Engineer: Which surface of the target does this binder cover? The target is an MPN domain-containing protein from Pseudomonadota, and the binder is a nanobody.
Target sequence: MLFIQILPGQYQPAHNDDVIAEATHIYNQYLDRGTSLSSPIEAGKYIKLKLIAYEYEVFMVLFLDNQHRIISCDELFRGTINAANVYPREVVKAALLHNAAAVILAHNHPSGISEASQADISITEKLKSALDLVDITVLDHLVCGSDVYSLKEHGYL
Starting binder sequence: EVQLVESGGGLVQTGGSLRLSCTASGSTFSNLILGWYRQVPGTQYELVAGILDEDTKRYEDSVKGRFTISRDNAKNTLYLQMNSLKPEDTGMYYCAGIDEFTGKMSWGQGTQVTVSS

Backbone model:
Amino acid sequence: MLFIQILPGQYQPAHNDDVIAEATHIYNQYLDRGTSLSSPIEAGKYIKLKLIAYEYEVFMVLFLDNQHRIISCDELFRGTINAANVYPREVVKAALLHNAAAVILAHNHPSGISEASQADISITEKLKSALDLVDITVLDHLVCGSDVYSLKEHGYL
Amino acid sequence: EVQLVESGGGLVQTGGSLRLSCTASGSTFSNLILGWYRQVPGTQYELVAGILDEDTKRYEDSVKGRFTISRDNAKNTLYLQMNSLKPEDTGMYYCAGIDEFTGKMSWGQGTQVTVSS
């Protein structure tokens, strides 16, 4: 059990939100130093920390430069993730405004089911095609349930 | 299905200008994310410029400041204004578009641009 200091020498049990906030703070310090994440797994952990607190579906995009350094991590869509809620033009627009060279796509399933749905696969294909036109690489799409499911590791990218 | 037809290529002297046009038919033009590609002989296709809207464009580094991409949705036409042309700009130029809803990519037949010394 983790504890949080409230005053010098005084501690109370940390809530899950406190633990997540401290982990996110630590990762943000790495990003502020301009350190490139060493692998997609590290980017996935960062994205999972941002997504785990949401009790509804959100779609996030991690924008990366040519050296795979994080430019930004933006929440672009909320609600059930499908073709009606995810607009490729808005993802392309955000990527171009950030001057991204690559992206990692992510969304959560509050149910805890981490496997990608057919809708997840379909929107990933559409986003990849749209971003490829402007030379922006989709490195992965991560589905965050109880575990992280990588569409790239499962051959969909 | 979208049909794309390029025009405006030709022979031009170094330092000259050309304006390429790409007219689309058979689909909703405003749904397209559009770009110009080129192939220099013996090389792979490379993006020259891409456009989502007039505020959201991308240029290959070697053409920045010399080329301008634009689109006119009322005329279903994509443009590439090419200024200060160099021999290394010589190649076959292709209009390309992707329908954001279907993910289907379409290519034109290409227009030749030749820049003489």

Analyst: It covers a mostly helical face. Target residues Val92, Leu96, Leu97, Ala130, Leu133 and Val134 offer greasy surface, while Arg89, Lys93 and Lys126 add positive charge. Nearby loops, including Asn99, Ala100, Asp135 and Ile136, complete the site. In the starting model, binder Ile33 in CDR1 and Ile98 in CDR3 sit against the greasy part, Glu100 in CDR3 pairs with target Arg89, and Arg58 in CDR2 hydrogen-bonds to the backbone of target Ala100 and Val134. All of this, structures and binding effects alike, is computed; nothing here has been measured.

Engineer: Start with CDR2, where binder Thr56 rests on target Lys93 and Leu96. Tell me whether p.Thr56Gln affects how the binder binds the target.

Analyst: It seems to: predicted binding weakens greatly, so Thr56 stays. Gln56 is longer and still polar, but the model gives no reliable placement for it. The contacts therefore can't say why it fails.

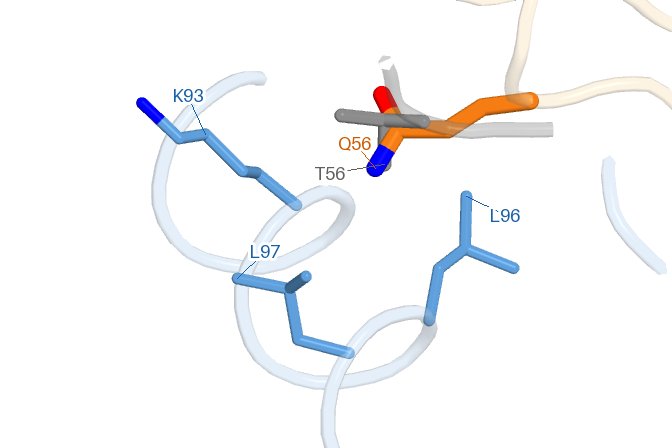
Close-up of p.Thr56Gln, with the old side chain gray, the new one orange, and target residues Lys93, Leu96 and Leu97 blue. Here and below, any dashes link polar atoms that lie close in one sampled model; a bond that most other predictions lack is treated as absent in the text.

Engineer: The next trial joins p.Ser30Asp + p.Leu52Tyr + p.Gly97Ser + p.Phe101Met. Leu52 lies on target Arg89 and Lys93, Phe101 makes a backbone hydrogen bond to Lys126, and Ser30 and Gly97 have only slight contact. Can the set be regarded as beneficial for engagement of the target?

Analyst: No, it is predicted to be strongly detrimental, and none of it is kept. The complex can't be placed reliably, so no new contacts can be read. Swapping greasy Leu52 for a bulkier, partly polar tyrosine may hurt, but the four replacements came together and the blame can't be divided.

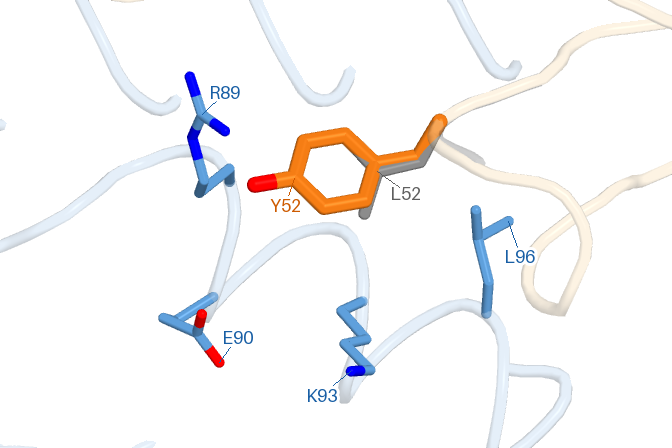
Close-up of p.Leu52Tyr, the variant laid onto the earlier design's pose, with target residues Arg89, Glu90, Lys93 and Leu96.

Engineer: In CDR3, Gly103 only grazes target Ser129. Does p.Gly103Lys reduce the binder's affinity for the target?

Analyst: Yes, predicted affinity seems to drop sharply, and Gly103 stays. Again there is no trustworthy placement. One possible reason is charge: neighbouring Phe101 bonds to target Lys126, so a lysine here may bring two positive charges close together.

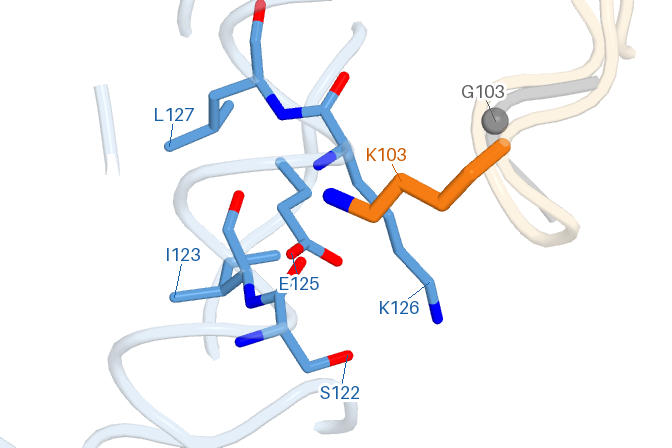
Close-up of p.Gly103Lys, the variant laid onto the earlier design's pose, with target residues Ser122, Ile123, Glu125, Lys126 and Leu127.

Engineer: Back to position 56, this time with an aromatic ring. Tell me whether p.Thr56Tyr affects how the binder binds the target.

Analyst: It seems to: binding is predicted to weaken, and Thr56 remains. Tyr56 keeps Lys93 and Leu96 and adds Leu97. Binder Leu47 also gains Leu133, and Leu52 gains Val92. However, framework Tyr37 loses its hydrogen bond to the backbone of target Leu133, which may cost more than the added contact returns.

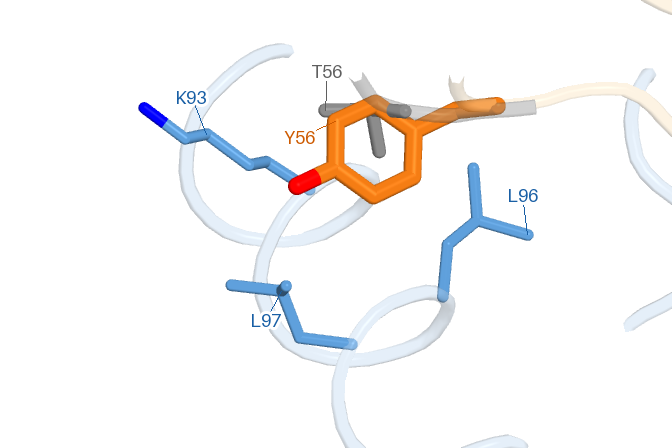
Close-up of p.Thr56Tyr, with target residues Lys93, Leu96 and Leu97.

Engineer: Now p.Ile33Phe + p.Arg58Tyr + p.Ile98Met + p.Glu100Gln, which touches several main contacts at once. Ile33 meets Val92 and Leu133, and Ile98 meets Ser129, Ala130 and Leu133. Can it be regarded as beneficial for engagement of the target?

Analyst: No, the prediction is strongly detrimental, and the best design so far is unchanged. No dependable pose remains. Two charges disappear, including the one on Glu100 that pairs with target Arg89, which may contribute. The trial can't separate that from the other replacements.

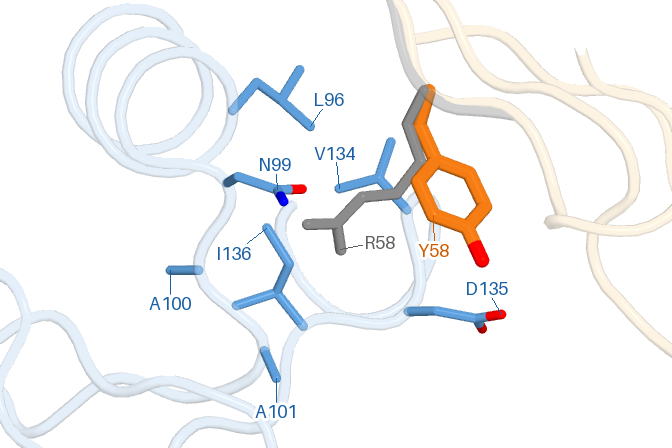
Close-up of p.Arg58Tyr, the variant laid onto the earlier design's pose, with target residues Leu96, Asn99, Ala100, Ala101, Val134, Asp135 and Ile136.

Engineer: Another group: p.Leu34Asn + p.Asp53Ser + p.Arg58Phe + p.Ile98Thr. Leu34 and Asp53 only brush the target, at Leu133 and Lys93. Does this reduce the binder's affinity for the target?

Analyst: Yes, predicted affinity seems to decrease, and none of the four is kept. The binder settles elsewhere on the target: Ser53 hydrogen-bonds to Glu42, Phe58 lies on Tyr46, Thr98 on Lys48, and Asn34 just reaches Leu49. Losing the charge of Arg58 and the greasy bulk of Ile98 may loosen the original pose, though their shares are unknown.

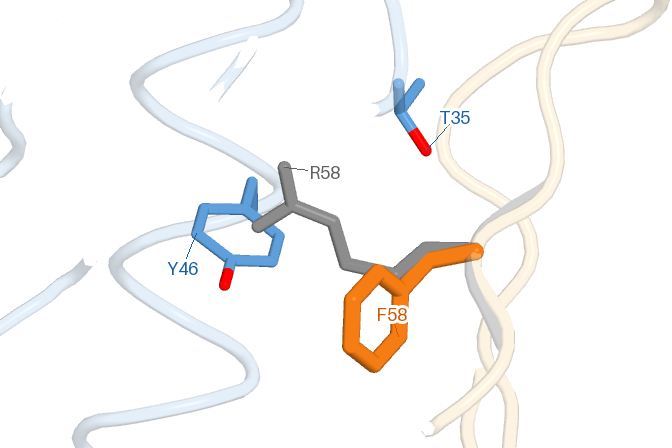
Close-up of p.Arg58Phe, the old binder laid onto the new pose, with target residues Thr35 and Tyr46.

Engineer: Position 56 again, now trimmed down. Tell me whether p.Thr56Ala affects how the binder binds the target.

Analyst: It seems to: binding is predicted to improve, and Ala56 is carried forward. It keeps Leu96 but gives up Lys93. Binder Asp53 now forms a salt bridge with that lysine, so the smaller side chain may leave room for two opposite charges to pair.

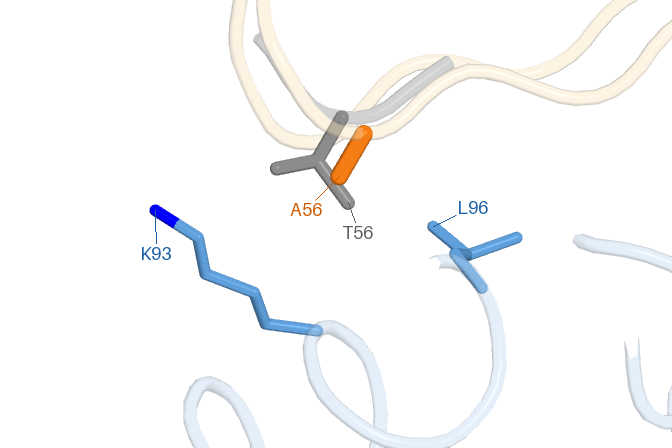
Close-up of p.Thr56Ala, with target residues Lys93 and Leu96.

Engineer: With Ala56 in place, Gly103 has no steady contact with the target. Can p.Gly103Met be regarded as beneficial for engagement of the target?

Analyst: Yes, it is predicted to be beneficial, and Met103 joins the best design so far. It reaches target Lys126 and Ala130, greasy contact that glycine has no side chain to make. That seems to outweigh three lost hydrogen bonds: Arg58 to Asn99, Glu100 to the backbone of Arg89, and the Phe101 backbone to Lys126.

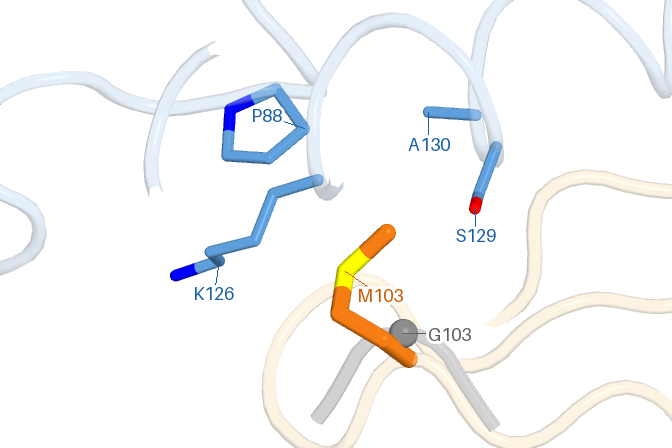
Close-up of p.Gly103Met, with target residues Pro88, Lys126, Ser129 and Ala130.

Engineer: Next comes p.Ile33Leu + p.Asp55Ile + p.Glu100Leu + p.Met105Lys. Asp55 barely meets Leu97, Glu100 still has its salt bridge with Arg89, and Met105 lies on Leu133. Does the set reduce the binder's affinity for the target?

Analyst: No, predicted affinity seems to increase, and all four are carried forward. Leu33 keeps Val92 and Leu133 and adds Val134. Ile55 covers Lys93 and Leu97. Leu100 still lies on Arg89 without the salt bridge, and Lys105 moves to Ser129. More greasy contact may help, but this trial can't say which replacement matters.

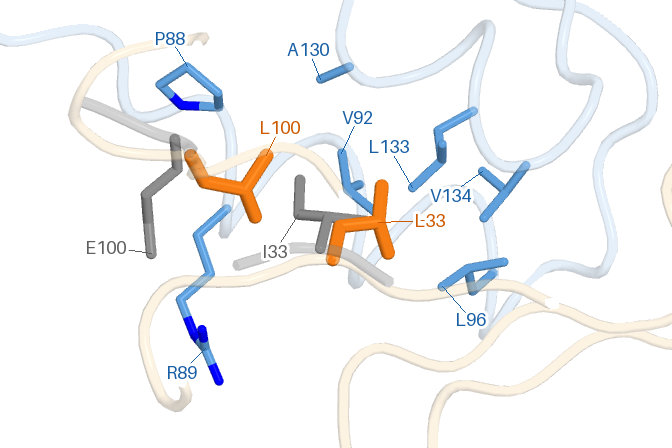
Close-up of p.Ile33Leu and p.Glu100Leu, with target residues Pro88, Arg89, Val92, Leu96, Ala130, Leu133 and Val134.

Engineer: Met103 now rests on Lys126 alone. Tell me whether p.Met103Tyr affects how the binder binds the target.

Analyst: It doesn't appear to; predicted binding is about the same, and Met103 stays. Tyr103 keeps Lys126 and adds Pro88, while Leu33 gains Ala130 and Ala56 gains Lys93. Tyr37 loses its packing against Leu133, so gains and losses may roughly cancel.

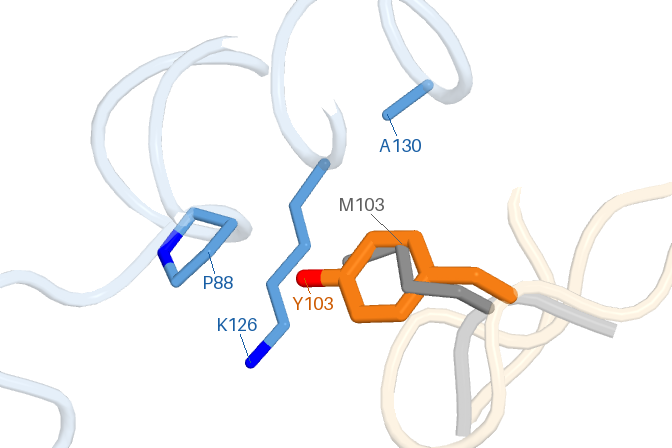
Close-up of p.Met103Tyr, with target residues Pro88, Lys126 and Ala130.

Engineer: Leu33 is surrounded by target Val92, Leu133 and Val134. Can p.Leu33Tyr be regarded as beneficial for engagement of the target?

Analyst: No, it is predicted to be severely detrimental, and Leu33 is retained. The model loses any reliable pose. Tyrosine is larger and carries a polar hydroxyl, which probably suits this greasy pocket poorly.

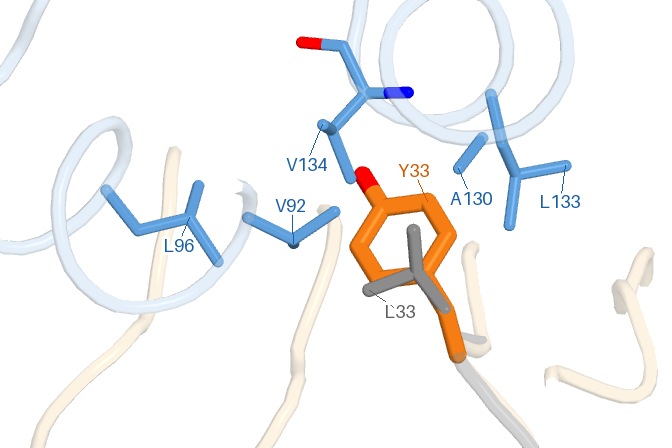
Close-up of p.Leu33Tyr, the variant laid onto the earlier design's pose, with target residues Val92, Leu96, Ala130, Leu133 and Val134.

Engineer: Ile55 touches Lys93 and Leu97. Does p.Ile55Ala reduce the binder's affinity for the target?

Analyst: No, predicted affinity seems steady, and Ile55 stays. Ala55 leaves Lys93 and only skims Leu97. The bulk of isoleucine seems to add little here.

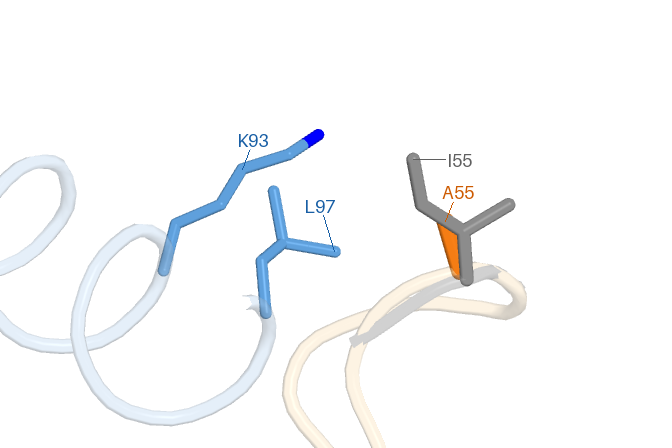
Close-up of p.Ile55Ala, with target residues Lys93 and Leu97.

Engineer: Now p.Ser30Gly + p.Leu52Arg + p.Asp53Glu + p.Arg58Ser. In the best design so far, the Ser30 backbone bonds to Arg89, Leu52 covers Arg89, Val92 and Lys93, Asp53 pairs with Lys93, and Arg58 holds the backbone of Ala100 and Val134 while lying on Ile136. Tell me whether this affects how the binder binds the target.

Analyst: It seems to: predicted binding weakens greatly, and nothing is carried forward. No dependable pose is left. Arg52 would put positive charge beside target Arg89 and Lys93, a plausible problem, but four joint replacements leave the cause open.

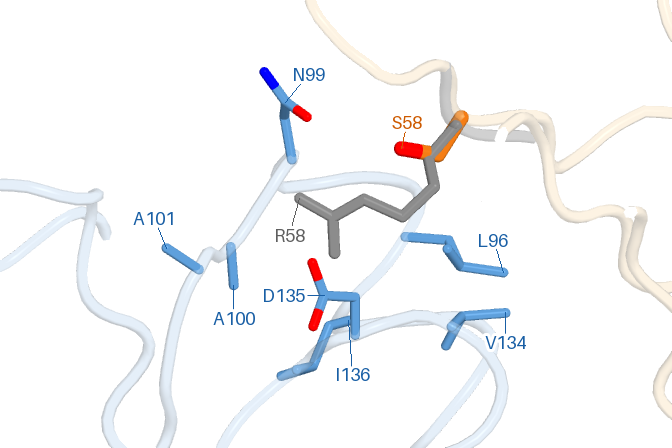
Close-up of p.Arg58Ser, the variant laid onto the earlier design's pose, with target residues Leu96, Asn99, Ala100, Ala101, Val134, Asp135 and Ile136.

Engineer: Ala56 touches only Leu96. Can p.Ala56Leu be regarded as beneficial for engagement of the target?

Analyst: No, the prediction is that it is inconsequential, so Ala56 stays. Leu56 reaches Lys93, Leu96 and Leu97, and Leu52 gains Leu96. In exchange, Asp53 loses its salt bridge with Lys93 and Ile55 loses its contact there. Greasy gains may offset the lost charge pair.

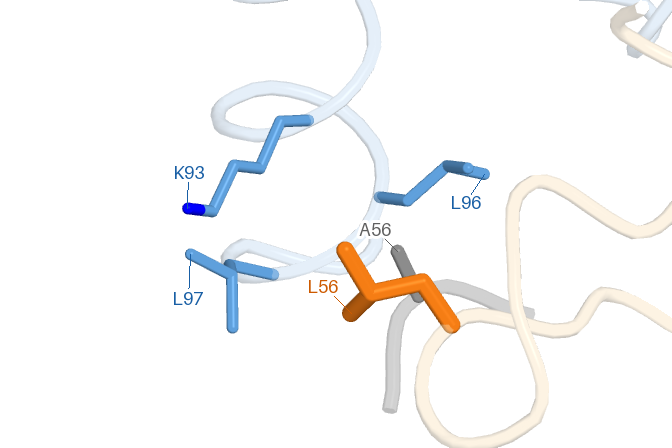
Close-up of p.Ala56Leu, with target residues Lys93, Leu96 and Leu97.

Engineer: This one tests position 100 alone. Does p.Leu100Glu reduce the binder's affinity for the target?

Analyst: Yes, predicted affinity seems to decrease, and Leu100 stays. Glu100 still lies on Arg89 and regains the salt bridge, yet the Ser30 backbone loses its hydrogen bond to that same arginine. That loss may contribute, but the contacts don't fully explain the result.

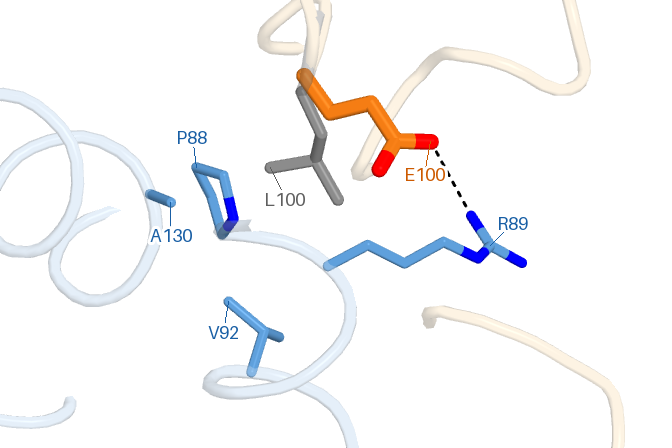
Close-up of p.Leu100Glu, with target residues Pro88, Arg89, Val92 and Ala130.

Engineer: And an aromatic ring at position 55: tell me whether p.Ile55Phe affects how the binder binds the target.

Analyst: It doesn't appear to; predicted binding is about the same, and Ile55 stays. Phe55 gives up Lys93 and just grazes Leu97. Its extra size seems to find little to hold.

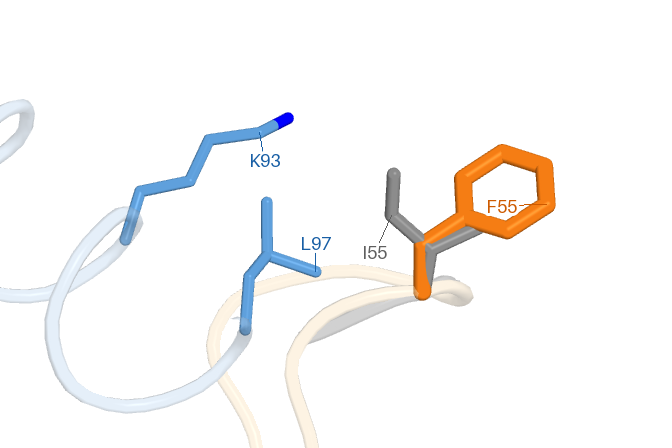
Close-up of p.Ile55Phe, with target residues Lys93 and Leu97.

Engineer: Which design finishes as the best, then?

Analyst: The one carrying p.Ile33Leu + p.Asp55Ile + p.Thr56Ala + p.Glu100Leu + p.Gly103Met + p.Met105Lys, predicted to bind far better than the start.
Final binder sequence: EVQLVESGGGLVQTGGSLRLSCTASGSTFSNLLLGWYRQVPGTQYELVAGILDEIAKRYEDSVKGRFTISRDNAKNTLYLQMNSLKPEDTGMYYCAGIDLFTMKKSWGQGTQVTVSS

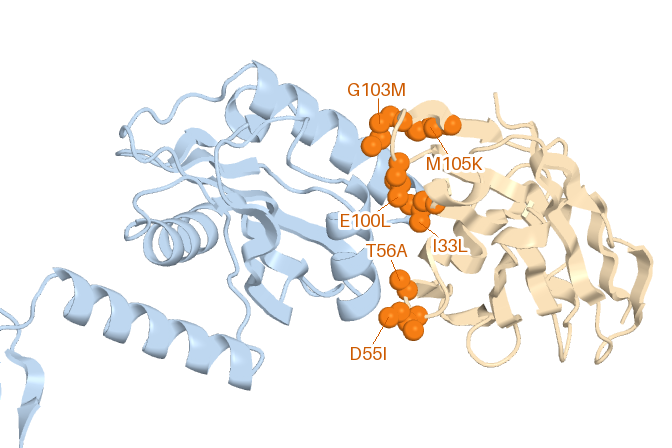
The whole final complex, target pale blue and binder pale orange, with the side chains that differ from the start as orange spheres.

Engineer: What does this target want from a binder?

Analyst: The predictions favor a greasy core with a few polar anchors around it. Position 33 wants an aliphatic side chain against Val92, Leu133 and Val134: tyrosine alone fails badly, and phenylalanine appears only in a failed group. Position 100 favors leucine over glutamate on Arg89, even though glutamate makes the salt bridge. Position 103 wants a side chain that can cover Lys126; methionine and tyrosine are predicted to serve equally, while lysine is one to avoid.

At position 56, alanine beats threonine and leucine matches alanine, whereas glutamine and tyrosine both do worse than threonine. Position 55 is tolerant, with isoleucine, alanine and phenylalanine about equal.

Other advice is less certain. Keeping Leu52, Arg58 and Ile98 looks prudent, since every group that changes them fares worse, but none is tested alone. Asp53 can pair with Lys93, yet Leu56 breaks that pair at no predicted cost. Lys105 arrives only within a successful group, so its own value is unknown. Tyr37 and Leu47 make steady framework contacts and are never changed.